Client: The target is an ANTAR domain-containing protein from Streptomyces, with this sequence: MTADIPASASPAEDAARGNAEHALERVRELQQENTQLHEAVRSHAVVDQAIGVVIATGRLRPEQGWNALVGVSQHTNIKLRHVAELVVEWARTGHLASDVRAELEQQLDRAHAPRPRG

The starting nanobody, numbered sequentially along its chain, is: QVQLQESGGGLVQPGGSLRLSCAASGFTFSEYHMSWVRQAPGEGREWVSYIEGGDGSTYYARSVKGRFTIARDNVKNTLYLLMDSLKSDDTAVYYCARGEDGNLGSPPKYHWGQGTQVTVSS

Predicted structure:
């Protein structure tokens, strides 16, 4: 089916249609933003949990735990939320994939050593 | 060759604002997670902010959350740090940092810029 195209709309009708389309676009944008904000809150919560695990494991100050966790993400190119999820699961189960575990250990060693050059 | 050049530091009063920039070259900037790192005299380095490659997710140290904003411009290959509500504790040299590729199982290494000094004093 194709509906017949109505006669050309007047300027006022075009403006009203444009306003309605703009309002619907704004609703969709706000819904997307709300979803993104909720995901950001959840992401930061698990990162904070993981920092706590790292602090406990390495006997670190909070900023050192943050440094180590970000370092794992930055050096492995794994997203920070995913690194955090793995670390929190490790606190529960005792299991962490050997490559991530090895990198975490390197970052903990770096937190305690004099700064390397290069 | 990877090059990172920070700029925009200076002397500012408490409560003031600064914008730091880091010009990046020698690599595909958009693909890398990037950090702002600061070091005050006699202290270790602190990762203050982190922005991911892909979708550009941002993260902040607790000490700067709500006051600092990290951003990237992947067209200009430039990383930014917008600093608001500056305090004396923010006084440090600020570095732009990228992780070094391909050193599996080795101590982690980073590419750094030369740093830009931020001084917050009344």
């Amino acid at each position: 089916m194709t509906a017949d195209i109505p006669a050309s709309a007047s300027p006022a009708e075009d403006a009203a249609r444009g306003n309605a389309e703009h309002a619907l676009e704004r609703v969709r944008e706000l819904q997307q933003e709300n979803t993104q904000l909720h995901e950001a809150v959840r992401s930061h919560a698990v990162v904070d949990q993981a920092i706590g695990v790292v602090i406990a494991t390495g006997r670190l100050r909070p900023e050192q735990g943050w440094n180590a966790l970000v370092g794992v993400s930055q050096h492995t190119n794994i997203k920070l939320r995913h690194v955090a999820e793995l670390v929190v699961e490790w606190a529960r189960t005792g299991h962490l994939a050997s490559d991530v575990r090895a990198e975490l250990e390197q970052q903990l060693d770096r937190a305690h050593a004099p700064r390397p050059r290069g | 060759q990877v090059q990172l050049q920070e700029s925009g530091g200076g002397l500012v009063q408490p409560g003031g604002s600064l914008r730091l920039s880091c010009a990046a070259s020698g690599f595909t900037f958009s693909e890398y997670h990037m950090s702002w790192v600061r070091q005050a005299p006699g202290e270790g380095r602190e990762w203050v902010s982190y922005i991911e490659g892909g979708d550009g997710s941002t993260y902040y140290a607790r000490s700067v959350k709500g006051r600092f904003t990290i951003a990237r411009d992947n067209v200009k290959n430039t990383l930014y740090l917008l600093m608001d509500s500056l305090k004396s504790d923010d006084t440090a040299v600020y570095y732009c940092a990228r992780g070094e590729d391909g050193n599996l199982g080795s101590p982690p290494k980073y590419h750094w810029g030369q740093g830009t000094q931020v001084t917050v004093s009344s």

Consultant: The structures and effects described here are a model's predictions, plausible but not verified by measurement.

Client: What happens with Y59E in the binder's CDR2, together with G105A and Y110R in CDR3?

Consultant: They are predicted to weaken binding greatly, so the starting sequence remains the working design. Y59 hydrogen-bonds to target S43 and lies against H44, V47, W66 and L80, while Y110 touches target Q74, Q107 and R110. G105 makes little contact. The candidate cannot be placed reliably. A carboxylate on a largely nonpolar patch and an arginine beside the target's arginine are both plausible causes.

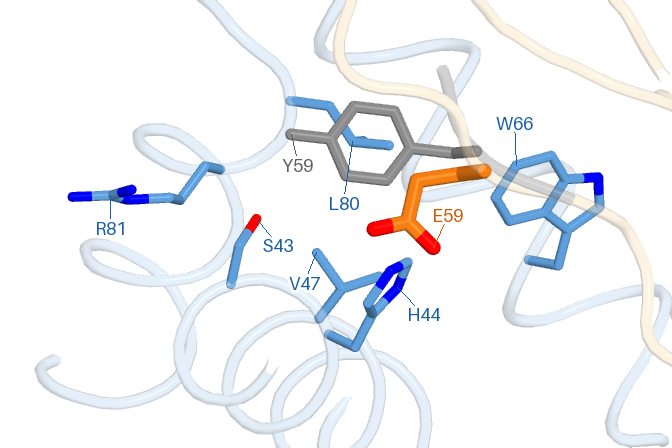
Y59E, with the old side chain gray, the new one orange, and target residues including H44, W66 and L80 blue. Only one of the repeated predictions is pictured each time, with dashes for its possible hydrogen bonds; some don't hold up in repeat predictions, and the text doesn't count them.

Client: What about A97Q, at the base of CDR3?

Consultant: That is computed to be unfavorable and is not kept. The backbone of A97 hydrogen-bonds to target Q74, which the glutamine only grazes. Binder W47 and Y50 also lose hydrogen bonds to Q74, although W47 gains packing and binder E100 a backbone bond. The longer side chain probably disturbs the fit around Q74.

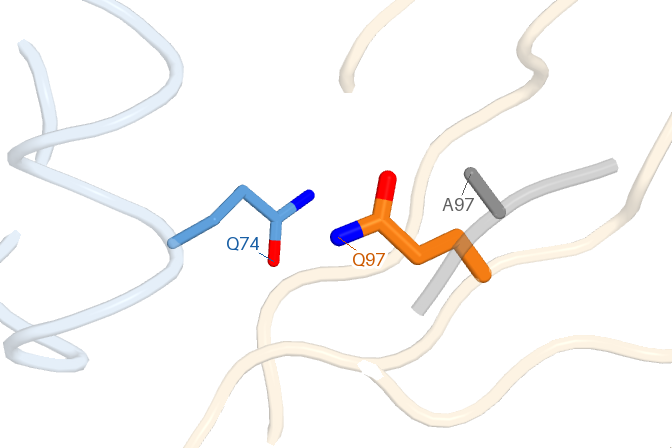
A97Q beside target Q74.

Client: And S35D in CDR1 with P107V in CDR3?

Consultant: Predicted binding is much weaker, and the pair is dropped. S35 hydrogen-bonds to target Q74, whereas P107 only brushes target Q106. No dependable binding geometry emerges for the candidate. Burying a charge in place of a small hydroxyl could be costly, but losing the proline could also alter the loop.

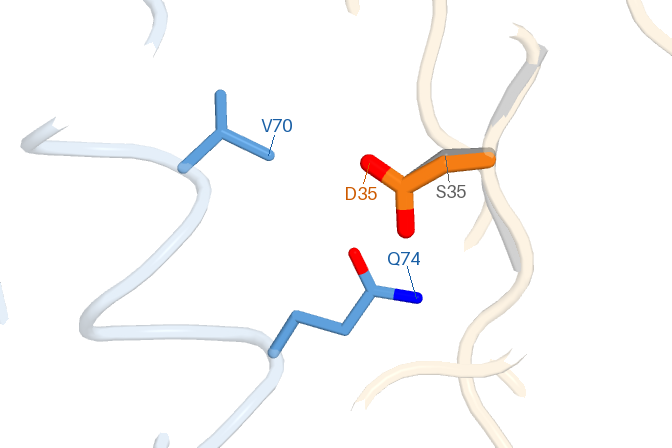
S35D near target V70 and Q74, with the candidate laid onto the earlier design's pose.

Client: How does S57I in CDR2 fare?

Consultant: It is predicted to strengthen binding, and it joins the working design. The serine hardly reaches target K79, while isoleucine rests against target S43, as binder Y59 now does too. Binder H33 gains a backbone hydrogen bond to target N77. The added nonpolar contact seems to outweigh losses elsewhere, including the salt bridge from binder E52 to target K79.

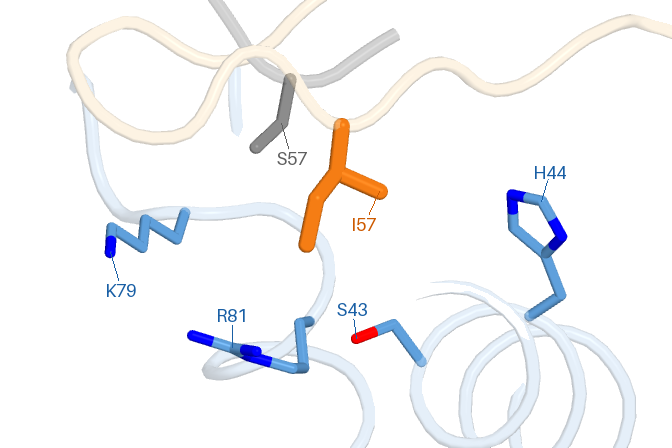
S57I among target S43, H44, K79 and R81.

Client: What do Y50Q and Y59E do together in CDR2?

Consultant: They are computed to be strongly unfavorable, so both tyrosines stay. Y50 covers target V70, S73, Q74 and L80 and hydrogen-bonds to S73, while Y59 covers the neighboring patch around target W66. The model finds no convincing arrangement for the candidate. Two smaller, more polar side chains presumably cover this surface poorly, though their effects cannot be separated.

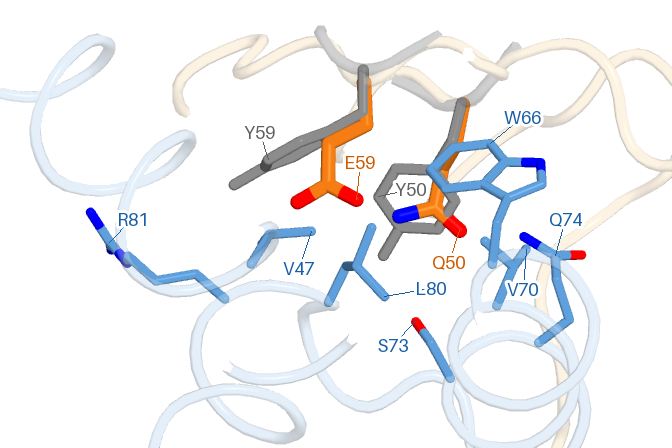
Y50Q and Y59E laid onto the earlier design's pose, near target W66, V70, Q74 and L80.

Client: Suppose H33M in CDR1 is paired with Y59W.

Consultant: A large loss of binding is predicted, and neither is adopted. H33 hydrogen-bonds to the backbone of target N77 and K79, which methionine's side chain cannot readily do. Tryptophan may also be too bulky for the place Y59 fills beside target H44 and W66. Without a trustworthy structure of the candidate, both explanations are tentative.

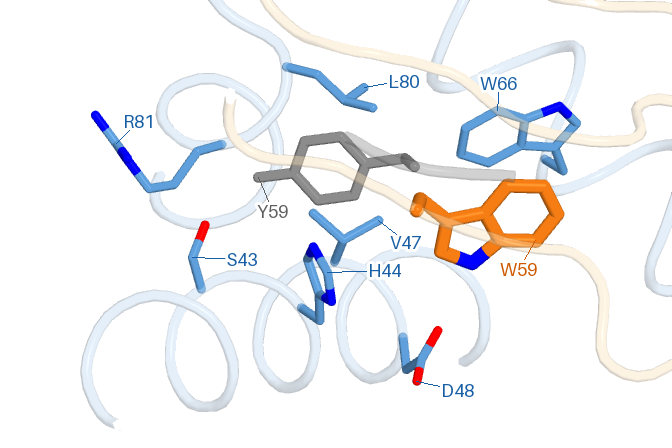
Y59W with target H44, V47, W66 and L80.

Client: What about H33Q with G99I in CDR3?

Consultant: This pair is computed to be highly unfavorable and is set aside. Glutamine may not reproduce the histidine's bonds to the target loop at N77 and K79. G99 sits just within reach of target Q74, where a branched side chain might not fit. The new contacts are too uncertain to tell which matters.

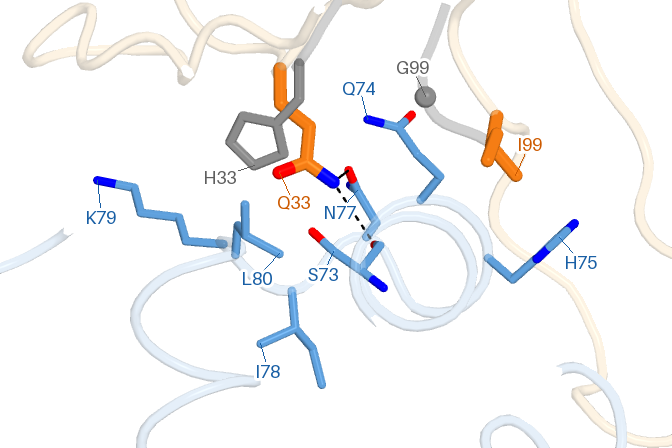
H33Q and G99I near target Q74, N77 and K79.

Client: Does P108S in CDR3 make a difference?

Consultant: It is predicted to weaken binding sharply, so the proline stays. P108 leans on target H75, whereas serine finds no lasting partner. Binder residues 31 to 33 also lose contacts with target N77, while binder E43 gains a salt bridge to target R115. Such scattered changes suggest that the whole binder shifts in this candidate.

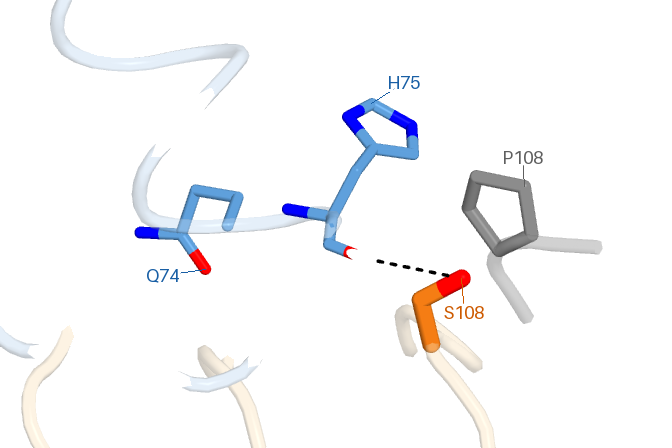
P108S near target Q74 and H75, with the old binder laid onto the new pose.

Client: And E31T in CDR1?

Consultant: The mutation is computed to be unfavorable and is left out. E31 hydrogen-bonds through its backbone to target N77, and threonine keeps no consistent contact. Since the lost bond belongs to the main chain, the branched threonine may act by changing the shape of CDR1.

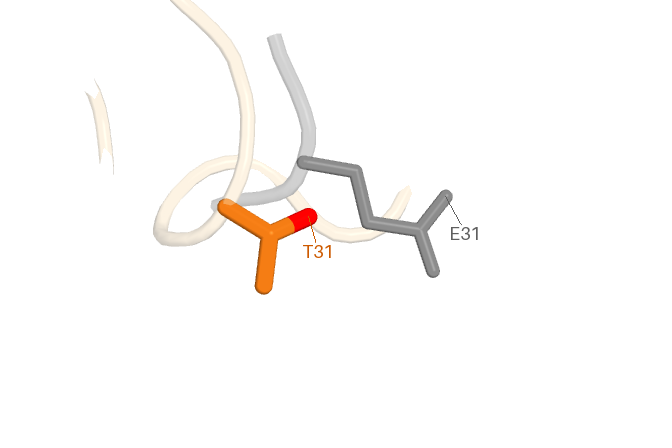
E31T, with no target residue close enough to be drawn.

Client: What comes of E52R and I57L, both in CDR2?

Consultant: Binding is predicted to become far weaker, and the working design is unchanged. E52 lies against target K79 and I57 against target S43, but their replacements cannot be located with confidence. Arginine would bring positive charge toward target K79 and R81, making repulsion a reasonable guess. Leucine's different shape may contribute too.

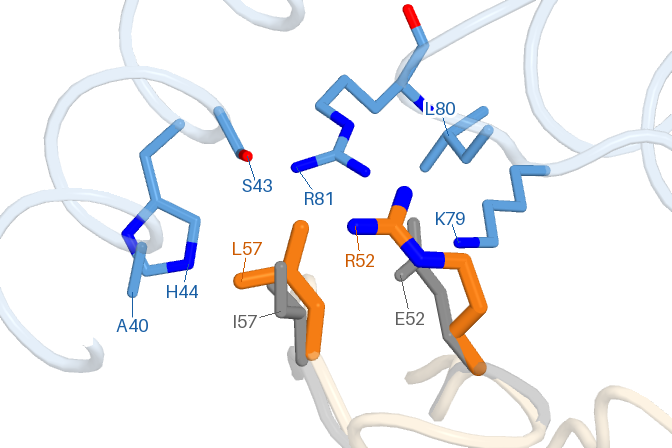
E52R and I57L laid onto the earlier design's pose, near target S43, H44, K79 and R81.

Client: How about H33N with T58A in CDR2?

Consultant: These are computed to be favorable, and both enter the working design. Asparagine gives up the histidine's packing and its bond to target K79, but keeps the backbone bonds with target N77 and adds hydrogen bonds to that residue's side chain and the backbone of target I78. A short amide appears well matched to this loop.

A58 retains the threonine's backbone bond to target H44. Nearby, binder E52 gains a bond to the backbone of target R81 and binder I57 reaches H44, while binder D55 loses its salt bridge to K79. This candidate alone cannot divide the credit.

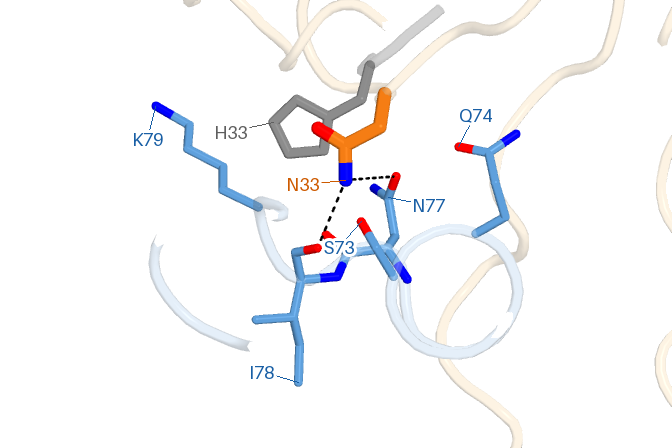
H33N beside target S73, N77, I78 and K79.

Client: What is the effect of Y50L and G53A in CDR2, plus Y110I?

Consultant: Together they are predicted to strengthen binding, and all three are carried forward. Leucine loses the tyrosine's contacts with target S73 and L80 but stays against Q74. I110 touches target H75 as well as Q74, and A53, like the glycine, only skims target K79.

Binder N33 trades some bonding to target N77 for a hydrogen bond to S73, binder S35 closes on Q74, and binder E52 bonds to the backbone of L80. The smaller leucine may let its neighbors settle closer, but no mutation is isolated here.

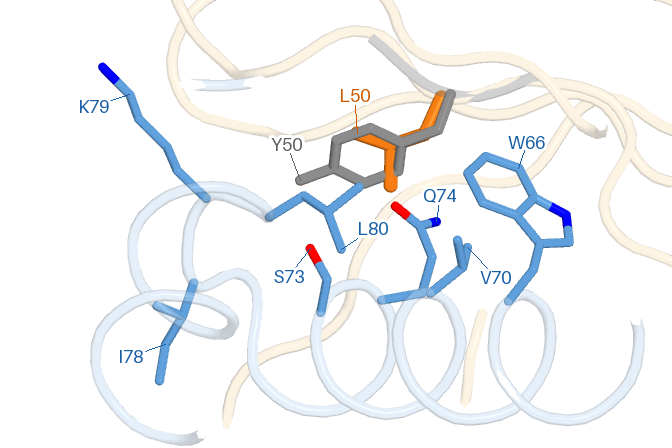
Y50L among target V70, S73, Q74 and L80.

Client: What about S35G with I110L?

Consultant: That combination is computed to be very unfavorable and is discarded. Leucine touches target Q74 and H75 as isoleucine does, but glycine loses the serine's hydrogen bond and packing with Q74. Binder E31, N33 and W47 lose hydrogen bonds too. The contacts point toward the missing serine, without clearing the leucine.

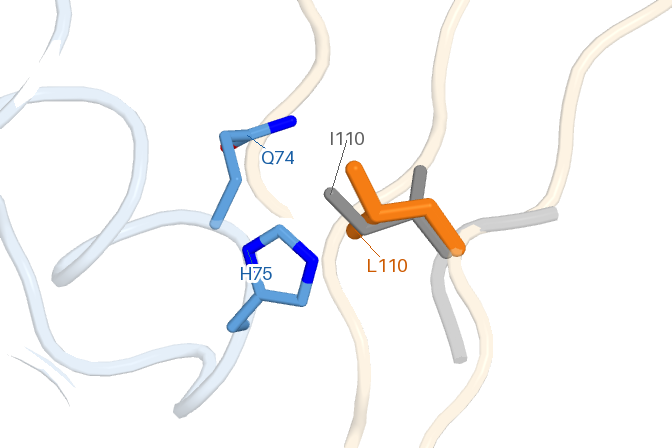
I110L beside target Q74 and H75.

Client: Suppose N33H, L50Y and I110Y restore those starting residues.

Consultant: The reversal is predicted to weaken binding and is not kept. H33 lies along the target loop and bonds to the backbone of its K79, but lacks the asparagine's hydrogen bonds to target S73, N77 and I78. Y50 regains broad contact and a bond to S73, Y110 still covers target Q74 and H75, and binder S35 loses packing on Q74. Touching more of the target apparently does not ensure a better fit.

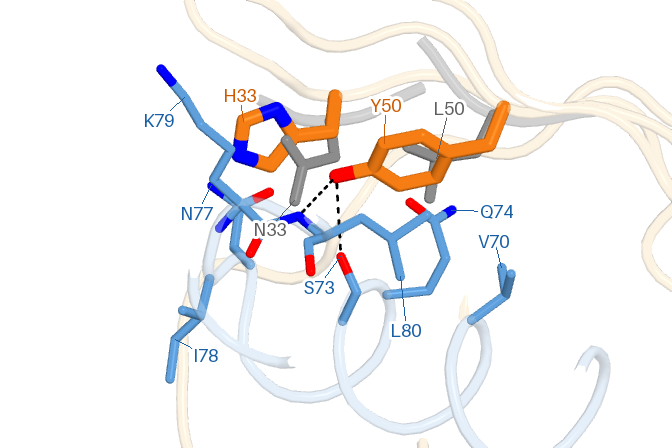
N33H and L50Y near target V70, S73, Q74, N77 and K79.

Client: And N33H by itself?

Consultant: It is computed to be unfavorable, so N33 stays. Histidine again exchanges the bonds to target S73, N77 and I78 for packing and a bond to the backbone of target K79. Binder D55 recovers its salt bridge, but binder E31 loses its bond to N77. This isolates a preference for asparagine, probably reflecting its hydrogen-bond geometry.

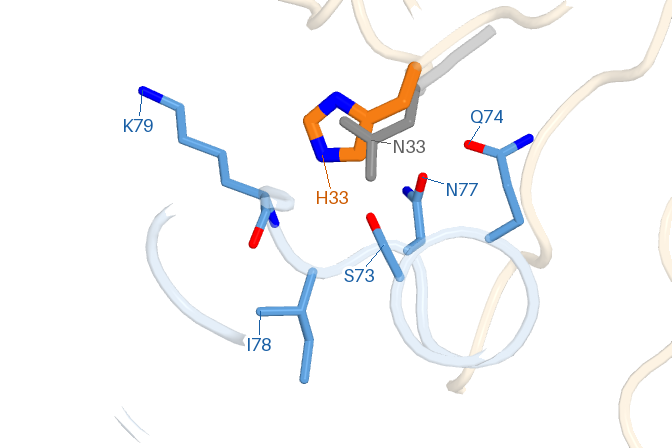
N33H with target S73, N77, I78 and K79.

Client: What do Y32F in CDR1 and R98E in CDR3 do?

Consultant: Predicted binding is essentially unchanged, and the working design stays as it is. Phenylalanine rests on target N77 just as tyrosine does, suggesting that the hydroxyl is dispensable. Binder position 98 scarcely meets target Q74 with either charge.

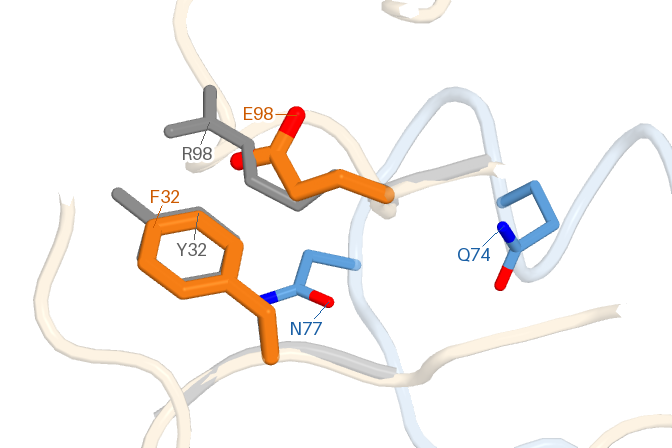
Y32F and R98E near target Q74 and N77.

Client: How does R98N alone compare?

Consultant: It is computed to be about neutral and is not adopted. Where arginine makes only glancing contact with target Q74, asparagine forms a hydrogen bond through its backbone. That extra bond brings no evident benefit, and the contacts do not explain why.

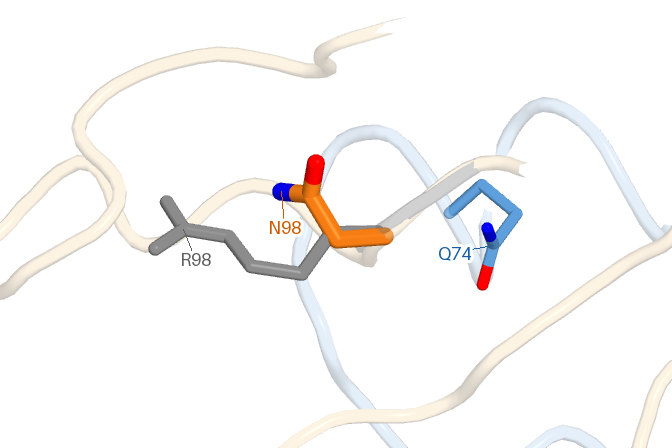
R98N beside target Q74.

Client: What about Y59N with R98K?

Consultant: Little change in binding is predicted, so the working design stands. Asparagine keeps contact with target W66 and L80 but loses the tyrosine's reach to target S43, H44 and V47. Lysine, like arginine, hardly engages target Q74, and binder P108 regains contact with target H75. The aromatic ring at 59 therefore seems inessential, at least in this setting.

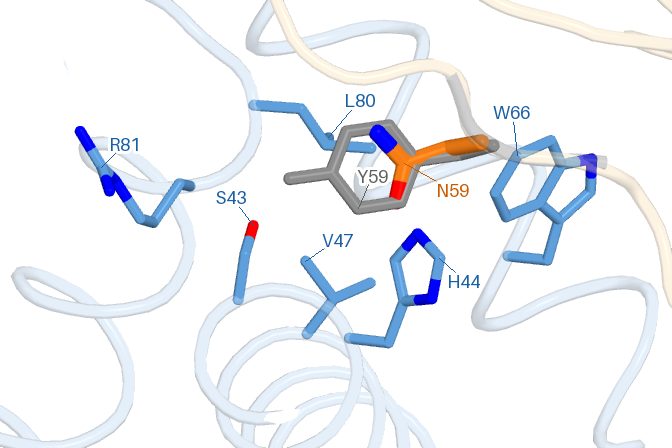
Y59N among target S43, H44, V47, W66 and L80.

Client: What happens when N33H, I57S and I110Y are combined?

Consultant: They are predicted to weaken binding greatly, and none enters the working design. Serine loses the isoleucine's packing against target A40 and H44 and makes no consistent contact of its own. Histidine trades the asparagine's hydrogen bonds to target S73 and I78 for packing along the loop and bonds to the backbone of target N77 and K79. Binder E52 also loses its bond to the backbone of target R81.

Tyrosine still covers target Q74 and H75 and adds hydrogen bonds to target G71 and Q107, apparently without making up for these losses. The result fits the earlier single mutations at binder positions 33 and 57, though each one's share here is unknown.

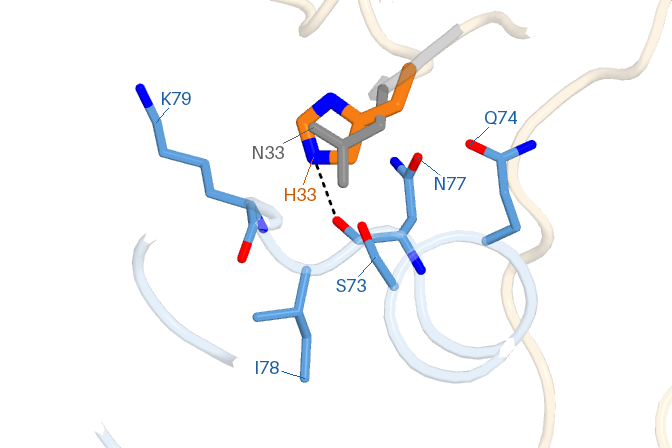
N33H near target S73, Q74, N77, I78 and K79.

Client: Which design comes out best overall?

Consultant: The one carrying H33N, Y50L, G53A, S57I, T58A and Y110I. It is predicted to bind far more strongly than the starting nanobody, and its interface is modelled with confidence. Its sequence is: QVQLQESGGGLVQPGGSLRLSCAASGFTFSEYNMSWVRQAPGEGREWVSLIEAGDGIAYYARSVKGRFTIARDNVKNTLYLLMDSLKSDDTAVYYCARGEDGNLGSPPKIHWGQGTQVTVSS

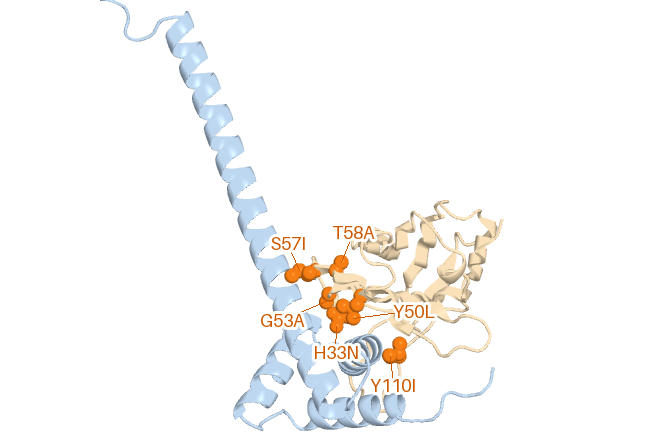
The whole final complex, with the target pale blue, the binder pale orange, and side chains that differ from the start as orange spheres.

Client: What does this target want from a binder?

Consultant: The predictions favor a close fit around target Q74 and the loop that follows it. On the binder, that means a small hydroxyl at 35 to hydrogen-bond with Q74, surrounded by nonpolar packing from L50, I110 and framework W47. W47 also spans target W66 to G71, though it is never varied. At binder position 33 they favor a short amide that reaches target S73 and the backbone of I78, supported by main-chain bonds from binder E31 and E100.

In CDR2, they favor isoleucine over serine at 57, against target A40 and H44, and appear to favor an acid at 52, beside target K79 and R81. Binder position 59 covers target W66 and L80 and can be tyrosine or, alongside R98K, asparagine. Position 98 tolerates either charge or none, and 32 accepts phenylalanine.

Single mutations argue against glutamine at 97, threonine at 31, serine at 108 and a return to histidine at 33. Combined mutations argue, less directly, against aspartate or glycine at 35, arginine at 52, and glutamate or tryptophan at 59. Overall, the predictions favor side chains that add nonpolar contact while preserving the hydrogen bonds around target Q74 and N77.